Target, a DUF4351 domain-containing protein from Streptomyces (possibly a single domain of it): MGSYFPGRGTLIEETFLRGVTAGRIEERASLVLRLLEKRRIPTPASIRERISSCHDPVTLLHWVDEALTVSNAEDLFDRFPEGLGSGD

Starting design, a 94-residue minibinder: MRRRRRDDAREIADLIAILIRHIIRTANPEEYFQPFERFIARIARAAGRGEDAESILEEFIRRFARAARRDDRDGLEEIIEEIVEFIRSFFRRR

Computed backbone of the complex, before any changes:
């Protein structure tokens, strides 16, 4: 029972940071896909799943930058592999 | 590619608009300043306007950071619209 509230400040801070991080992940993954689609770079289901499954906002931000210049989606993963940010 | 020579200028402008709209809505816009500046500078250089764009982007970033520090939402929106129009000027004739 007590694992839900180990400390009010710590739990509140963790919940806030997790919400901010989840929002960044969702927004950045959507941005990467939208940029690739606008550039008409193919994003088959396997590519879309890899991008959507990434939970590391830093990696996703790098992919945003790379999505503006790459010739194919696999270049994203070759230069900036998925991090271990997927905790769940 | 085959016959689909798109208007690259329009597609690039659409990409820029997507990035700017994202920056406006995010809680941490400062995280996107360098990727955005790097992208715009690359495009401006490809359009033959690298030196003009560089000084303008430096001034824009300074003004944007100042408005953000002041929490000046009207100032932020005004600066963003200026950048959108500036970027669109790269693509009207290229």
């Amino acid at each position: 029972m007590g694992s839900y509230f180990p400390g009010r400040g710590t739990l509140i801070e963790e919940t806030f940071l997790r919400g901010v991080t989840a929002g960044r992940i969702e927004e950045r993954a959507s941005l990467v896909l939208r940029l690739l689609e606008k550039r008409r770079i193919p994003t088959p289901a396997s590519i879309r799943e890899r991008i959507s499954s990434c939970h590391d906002p830093v990696t996703l931000l790098h992919w945003v930058d790379e999505a503006l210049t790459v010739s194919n989606a696999e270049d994203l993963f070759d230069r900036f592999p998925e991090g271990l940010g997927s905790g769940d | 590619m085959r016959r689909r020579r798109r208007d690259d200028a329009r597609e690039i402008a659409d990409l820029i608009a997507i990035l700017i709209r994202h920056i406006i809505r995010t809680a941490n816009p400062e995280e996107y300043f360098q990727p955005f500046e790097r992208f715009i500078a690359r495009i401006a250089r490809a359009a033959g306007r690298g030196e003009d764009a560089e000084s303008i982007l430096e001034e824009f970033i300074r003004r944007f950071a100042r408005a953000a520090r002041r929490d000046d939402r009207d100032g932020l929106e005004e600066i963003i619209e200026e950048i959108v129009e500036f970027i669109r000027s790269f693509f009207r004739r290229r």

The site lies on the target's helices. It combines basic residues (R24, R28, R34, K38, R39), acidic ones (E27, D65), leucines (L31, L35, L61, L68) and the polar T69. Nothing here is measured in a lab: the structures are predicted, and each outcome is judged from the computed interface. The starting design cannot be placed reliably on the target.

## Variant 1: positions 25 and 31

Replacing R to K at position 25 and E to D at position 31 improves predicted binding, and both changes are kept. The binder now settles on the site, where D31, in its second helix, forms salt bridges with the target's R24 and R28. K25, in the first helix, has no lasting contact. The charge pairing makes D31 the likelier contributor, but the replacements are not tested separately.

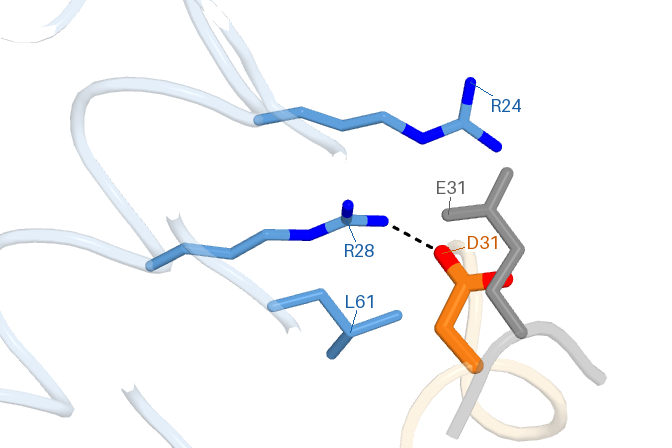
E to D at binder position 31, with the old side chain in gray, the new one in orange and the target's R24, R28 and L61 in blue. In every panel, a dashed line is a polar contact in that particular model; a bond that most other predictions lack is treated as absent in the text.

## Variant 2: position 38

With R to K at position 38, predicted binding is essentially unchanged. Either side chain reaches from the second helix to form a salt bridge with the target's D65, which suggests that the positive charge matters more than the group carrying it. The binder keeps R38.

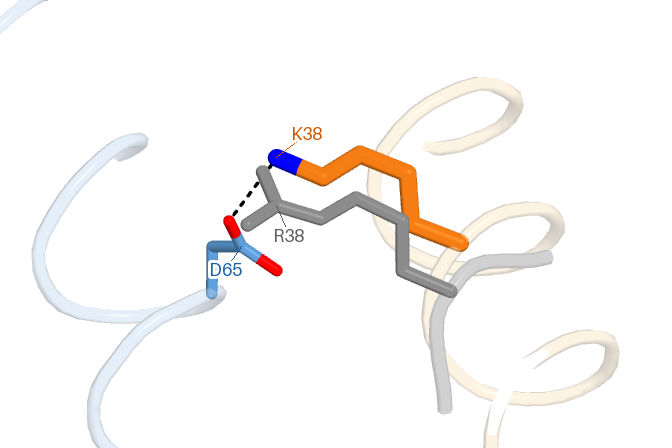
R to K at binder position 38, beside the target's D65.

## Variant 3: position 21

R to E at position 21 is predicted to stabilize the complex and is carried forward. The arginine, in the first helix, has no consistent partner, whereas the glutamate forms a salt bridge with the target's R34. Reversing the charge beside a basic residue probably outweighs the accompanying loss of a hydrogen bond from the binder's H22 to the target's E27.

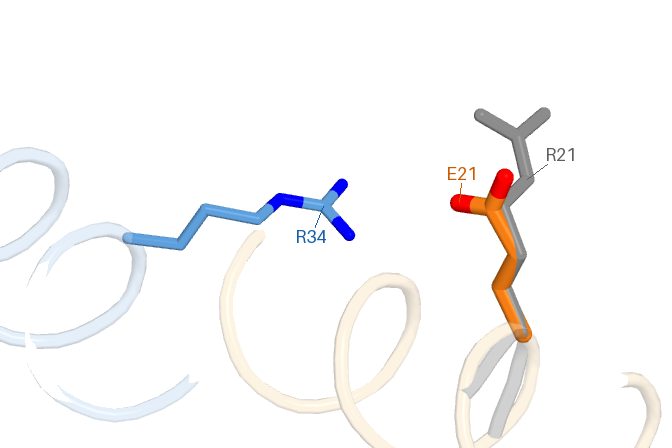
R to E at binder position 21, with the target's R34.

## Variant 4: position 36

F to A at position 36 is expected to give a stronger binder, and this becomes the best design so far. Neither residue at this second-helix position stays in touch with the target, so the contacts do not explain the gain. Removing the bulky ring may change how the binder's own helices fit together.

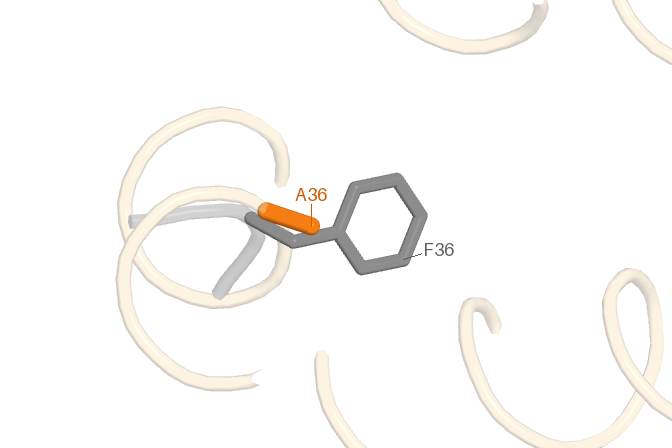
F to A at binder position 36, with no target residue close enough to draw.

## Variant 5: position 13

A to I at position 13 leaves predicted binding about where it was. This first-helix position does not engage the target with either side chain, so the added hydrophobic bulk appears to go unused. A13 stays.

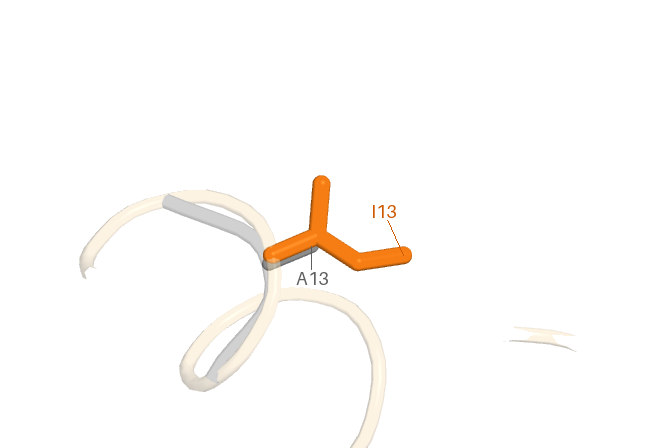
A to I at binder position 13, with no target residue near enough to show.

## Variant 6: position 35

P to V at position 35 is predicted to destabilize the complex severely. The proline only grazes the target's D65 and L68, yet with valine the binder has no reliable placement. Proline constrains the backbone and can bend a helix, so its role may be to shape the second helix against the site. P35 is retained.

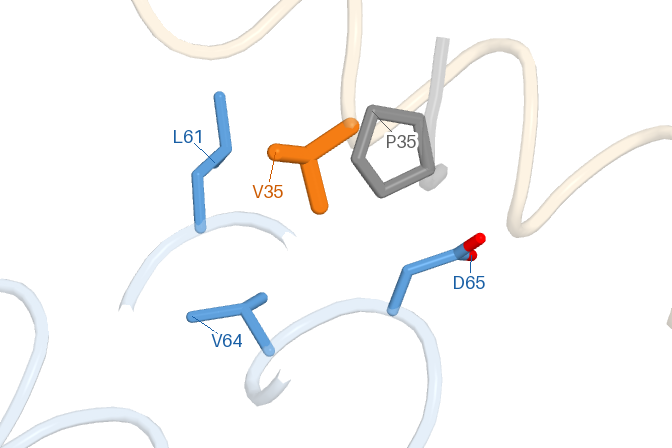
P to V at binder position 35, with the variant overlaid on the earlier design's pose near the target's L61, V64 and D65.

## Variant 7: position 39

F to Y at position 39 is expected to reduce affinity sharply. The phenylalanine, in the second helix, rests against the target's L68, and with tyrosine the binding arrangement becomes uncertain. The only addition is a hydroxyl, which may be too polar or too large for this hydrophobic contact. F39 stays.

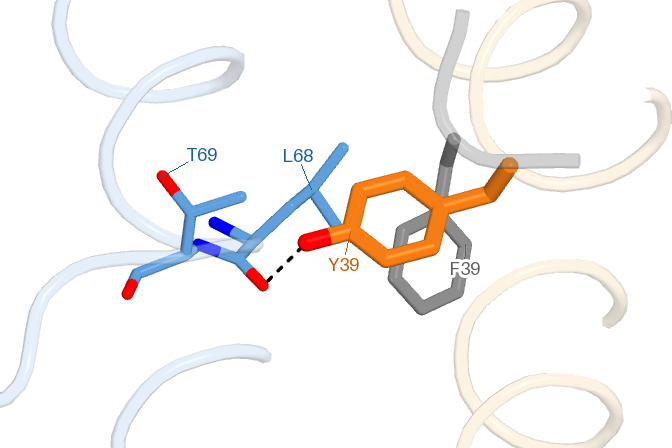
F to Y at binder position 39, with the target's L68 and T69.

## Variant 8: positions 15 and 31

Combining L to I at position 15 with D to N at position 31 greatly reduces predicted binding, and neither is kept. Beforehand, L15 in the first helix lies against the target's K38 and R39, while D31 pairs with the target's R24 and R28. The variant finds no dependable position. Isoleucine branches nearer the backbone and asparagine lacks the negative charge, so either could be responsible.

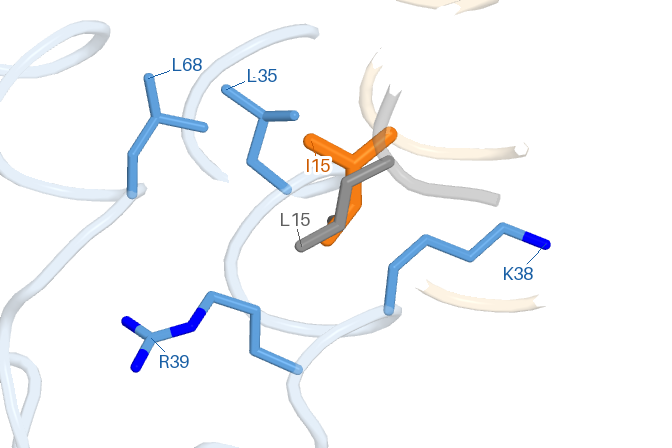
L to I at binder position 15, among the target's L35, K38, R39 and L68.

## Variant 9: positions 22, 28, 78 and 90

Together, H to T at position 22, N to T at position 28, E to R at position 78 and F to L at position 90 are expected to enhance affinity. All are carried forward.

In the first helix, H22 packs against the target's E27 and L31, while the smaller T22 keeps only L31. In the following loop, N28 lies against the target's R24 and hydrogen bonds to it, whereas T28 just brushes the target's R24 and E27. The binder's D31 also loses its salt bridge to R24. Positions 78 and 90, in the fourth helix, have no persistent target contact before or after. These thinner contacts do not account for the gain, and no single replacement can be credited.

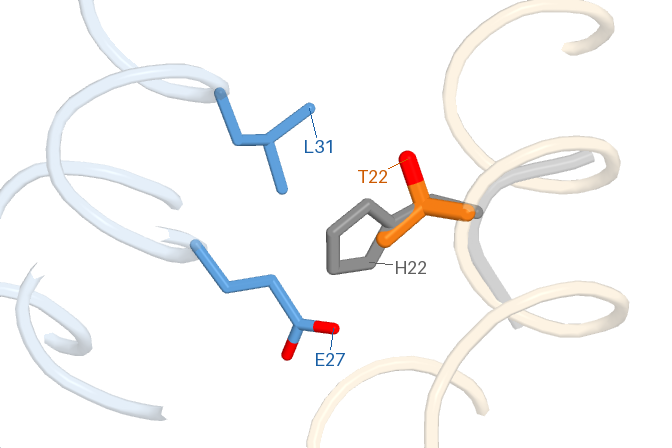
H to T at binder position 22, with the target's E27 and L31.

## Variant 10: position 65

A to L at position 65 is expected to make a much weaker binder. Neither residue at this third-helix position holds a contact with the target, so the interface offers no direct explanation. Leucine might crowd the binder's own fold. A65 remains.

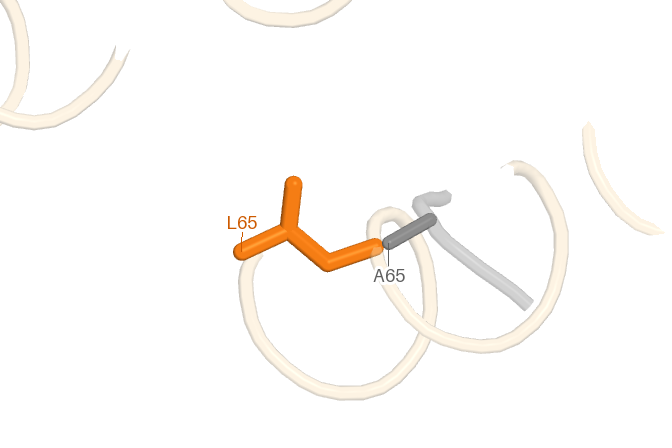
A to L at binder position 65, with the old binder overlaid on the new pose and no target residue close enough to draw.

## Variant 11: positions 19, 21, 35 and 38

With L to V at position 19, E to D at position 21, P to N at position 35 and R to F at position 38, predicted binding is heavily reduced. The set is discarded.

In the best design so far, L19 packs against the target's L68, P35 skims its D65 and L68, and E21 and R38 form salt bridges with its R34 and D65, respectively. The variant cannot be placed with confidence. Valine and aspartate shorten the reach of the first helix's side chains, asparagine removes the proline's constraint, and phenylalanine removes a charge. Any of these could contribute.

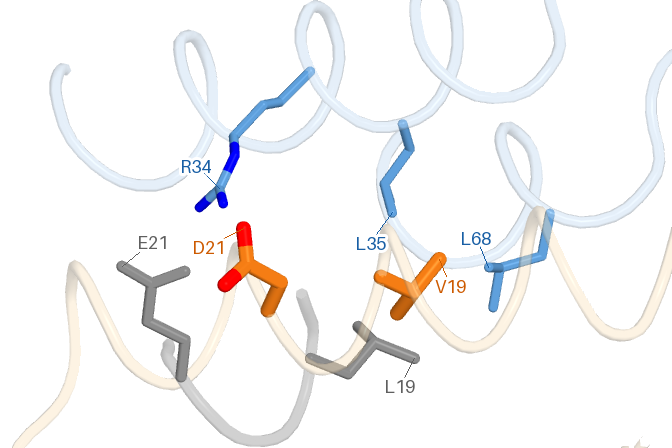
L to V at binder position 19 and E to D at 21, with the variant overlaid on the earlier design's pose near the target's R34, L35 and L68.

## Variant 12: position 74

D to A at position 74 makes no appreciable difference to predicted binding. Neither side chain in this part of the fourth helix maintains contact with the target, so the charge seems dispensable for the interface. D74 is left in place.

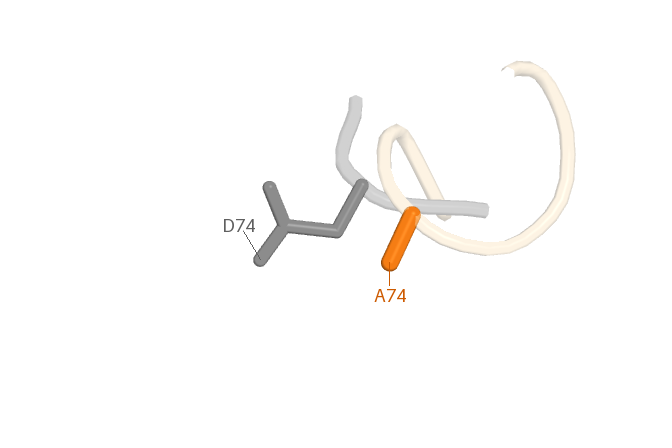
D to A at binder position 74, with no target residue near enough to show.

## Variant 13: position 28

T to E at position 28 is predicted to strongly destabilize the complex. The loop threonine lightly touches the target's R24 and E27, and with glutamate no convincing pose emerges. An acid could in principle pair with R24, but repulsion from E27 may dominate. That would fit the tolerance of neutral asparagine and threonine here. T28 is kept.

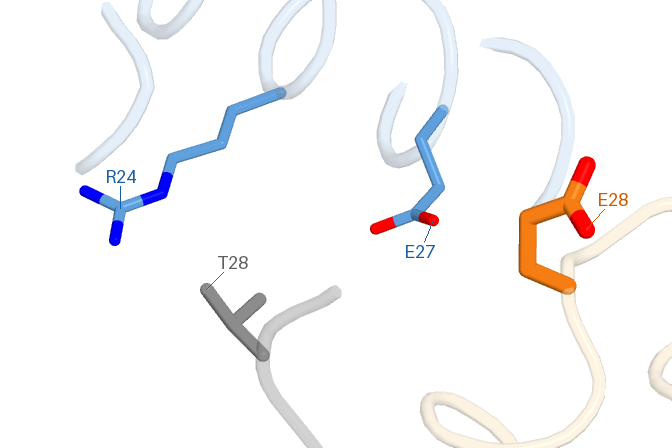
T to E at binder position 28, with the variant overlaid on the earlier design's pose beside the target's R24 and E27.

## Variant 14: position 26

For T to S at position 26, the expected result is a far weaker binder. T26, in the same loop, hydrogen bonds to the target's E27, while the serine variant has no settled placement. Serine retains the hydroxyl, so threonine's methyl group may help orient it or hold the loop in shape. T26 stays.

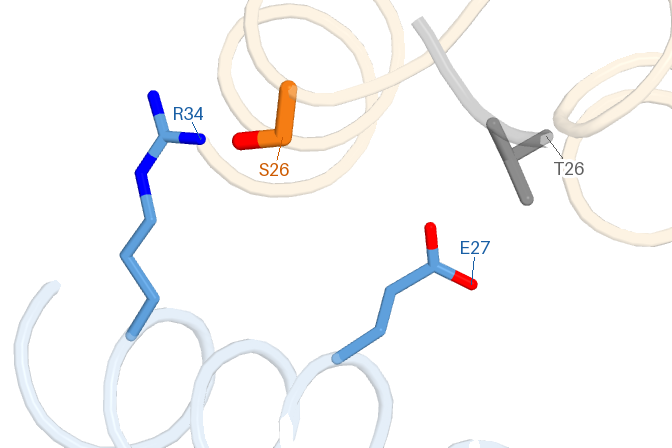
T to S at binder position 26, with the variant overlaid on the earlier design's pose near the target's E27 and R34.

## Variant 15: position 42

R to M at position 42 reduces predicted binding. The arginine, in the second helix, only just reaches the target's T69, whereas methionine packs against it. Closer contact therefore does not explain the result, and the loss of a charged, water-compatible side chain may matter more. R42 is retained.

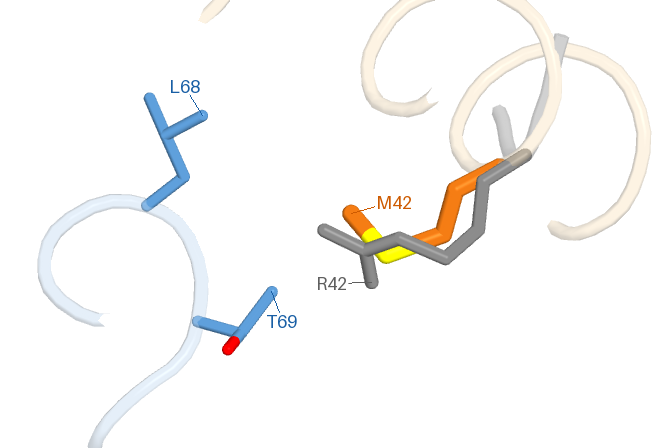
R to M at binder position 42, with the target's L68 and T69.

## Variant 16: position 35

P to V at position 35, now made in the design from variant 9, is again expected to reduce affinity sharply. The proline's light contact with the target's D65 and L68 gives way to an undetermined pose, and the replacement is dropped. The same result in a different background supports a structural role for P35.

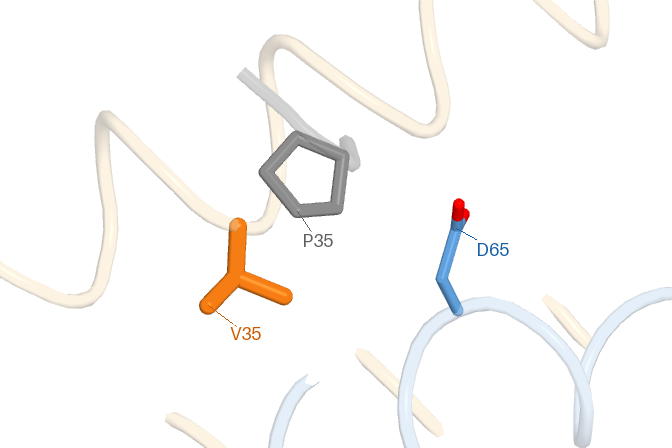
P to V at binder position 35, with the variant overlaid on the earlier design's pose beside the target's D65.

## The final design and what the target favors

The best design overall is variant 9, which also carries the replacements from variants 1, 3 and 4. Its predicted binding is greatly improved over the start, and its interface is modelled with confidence.

Final design: MRRRRRDDAREIADLIAILIETIIKTATPEDYFQPAERFIARIARAAGRGEDAESILEEFIRRFARAARRDDRDGLERIIEEIVEFIRSLFRRR

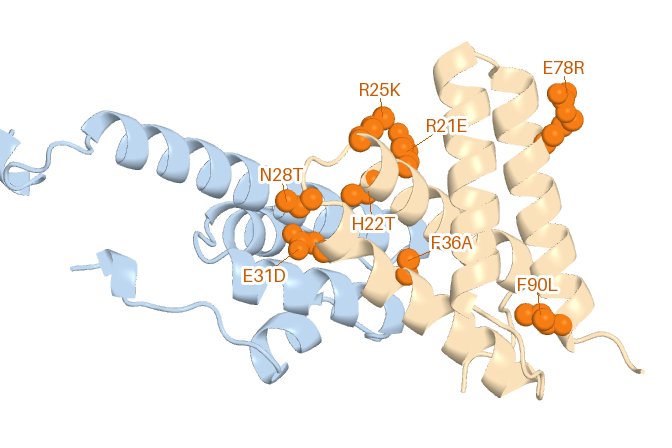
The final complex, with the target in pale blue, the binder in pale orange and the side chains that differ from the start as orange spheres.

The predictions favor a hydrophobic center supplied by the binder's first two helices. L15 packs against the target's L35, K38 and R39, and I18 against its R34, L35 and K38. The binder's T22 meets the target's L31, while L19 and F39 cover the target's L68. The binder's Y32 lies against the target's E27, R28, L31 and L61 and hydrogen bonds to E27 and R28, although neither it nor I18 is varied.

Around this center, the predictions favor complementary charges. Acids at binder positions 14, 21 and 31 pair with the target's K38, R34 and R28, respectively, and the aspartate at 31 also packs against the target's L61. Arginine or lysine at binder position 38 serves the target's D65. The loop does best with threonine at 26, bonded to the target's E27, and a neutral residue at 28.

They also favor keeping the binder's P35 and R42, with alanine at 36 and 65. The replacements to avoid are serine at 26, glutamate at 28, valine at 35, tyrosine at 39, methionine at 42 and leucine at 65. Changes at 15 and 19 are suspect, but are seen only in combinations. Binder positions 13 and 74 tolerate the replacements tried, yet positions 36 and 65 show that a residue can affect predicted binding without a steady contact with the target.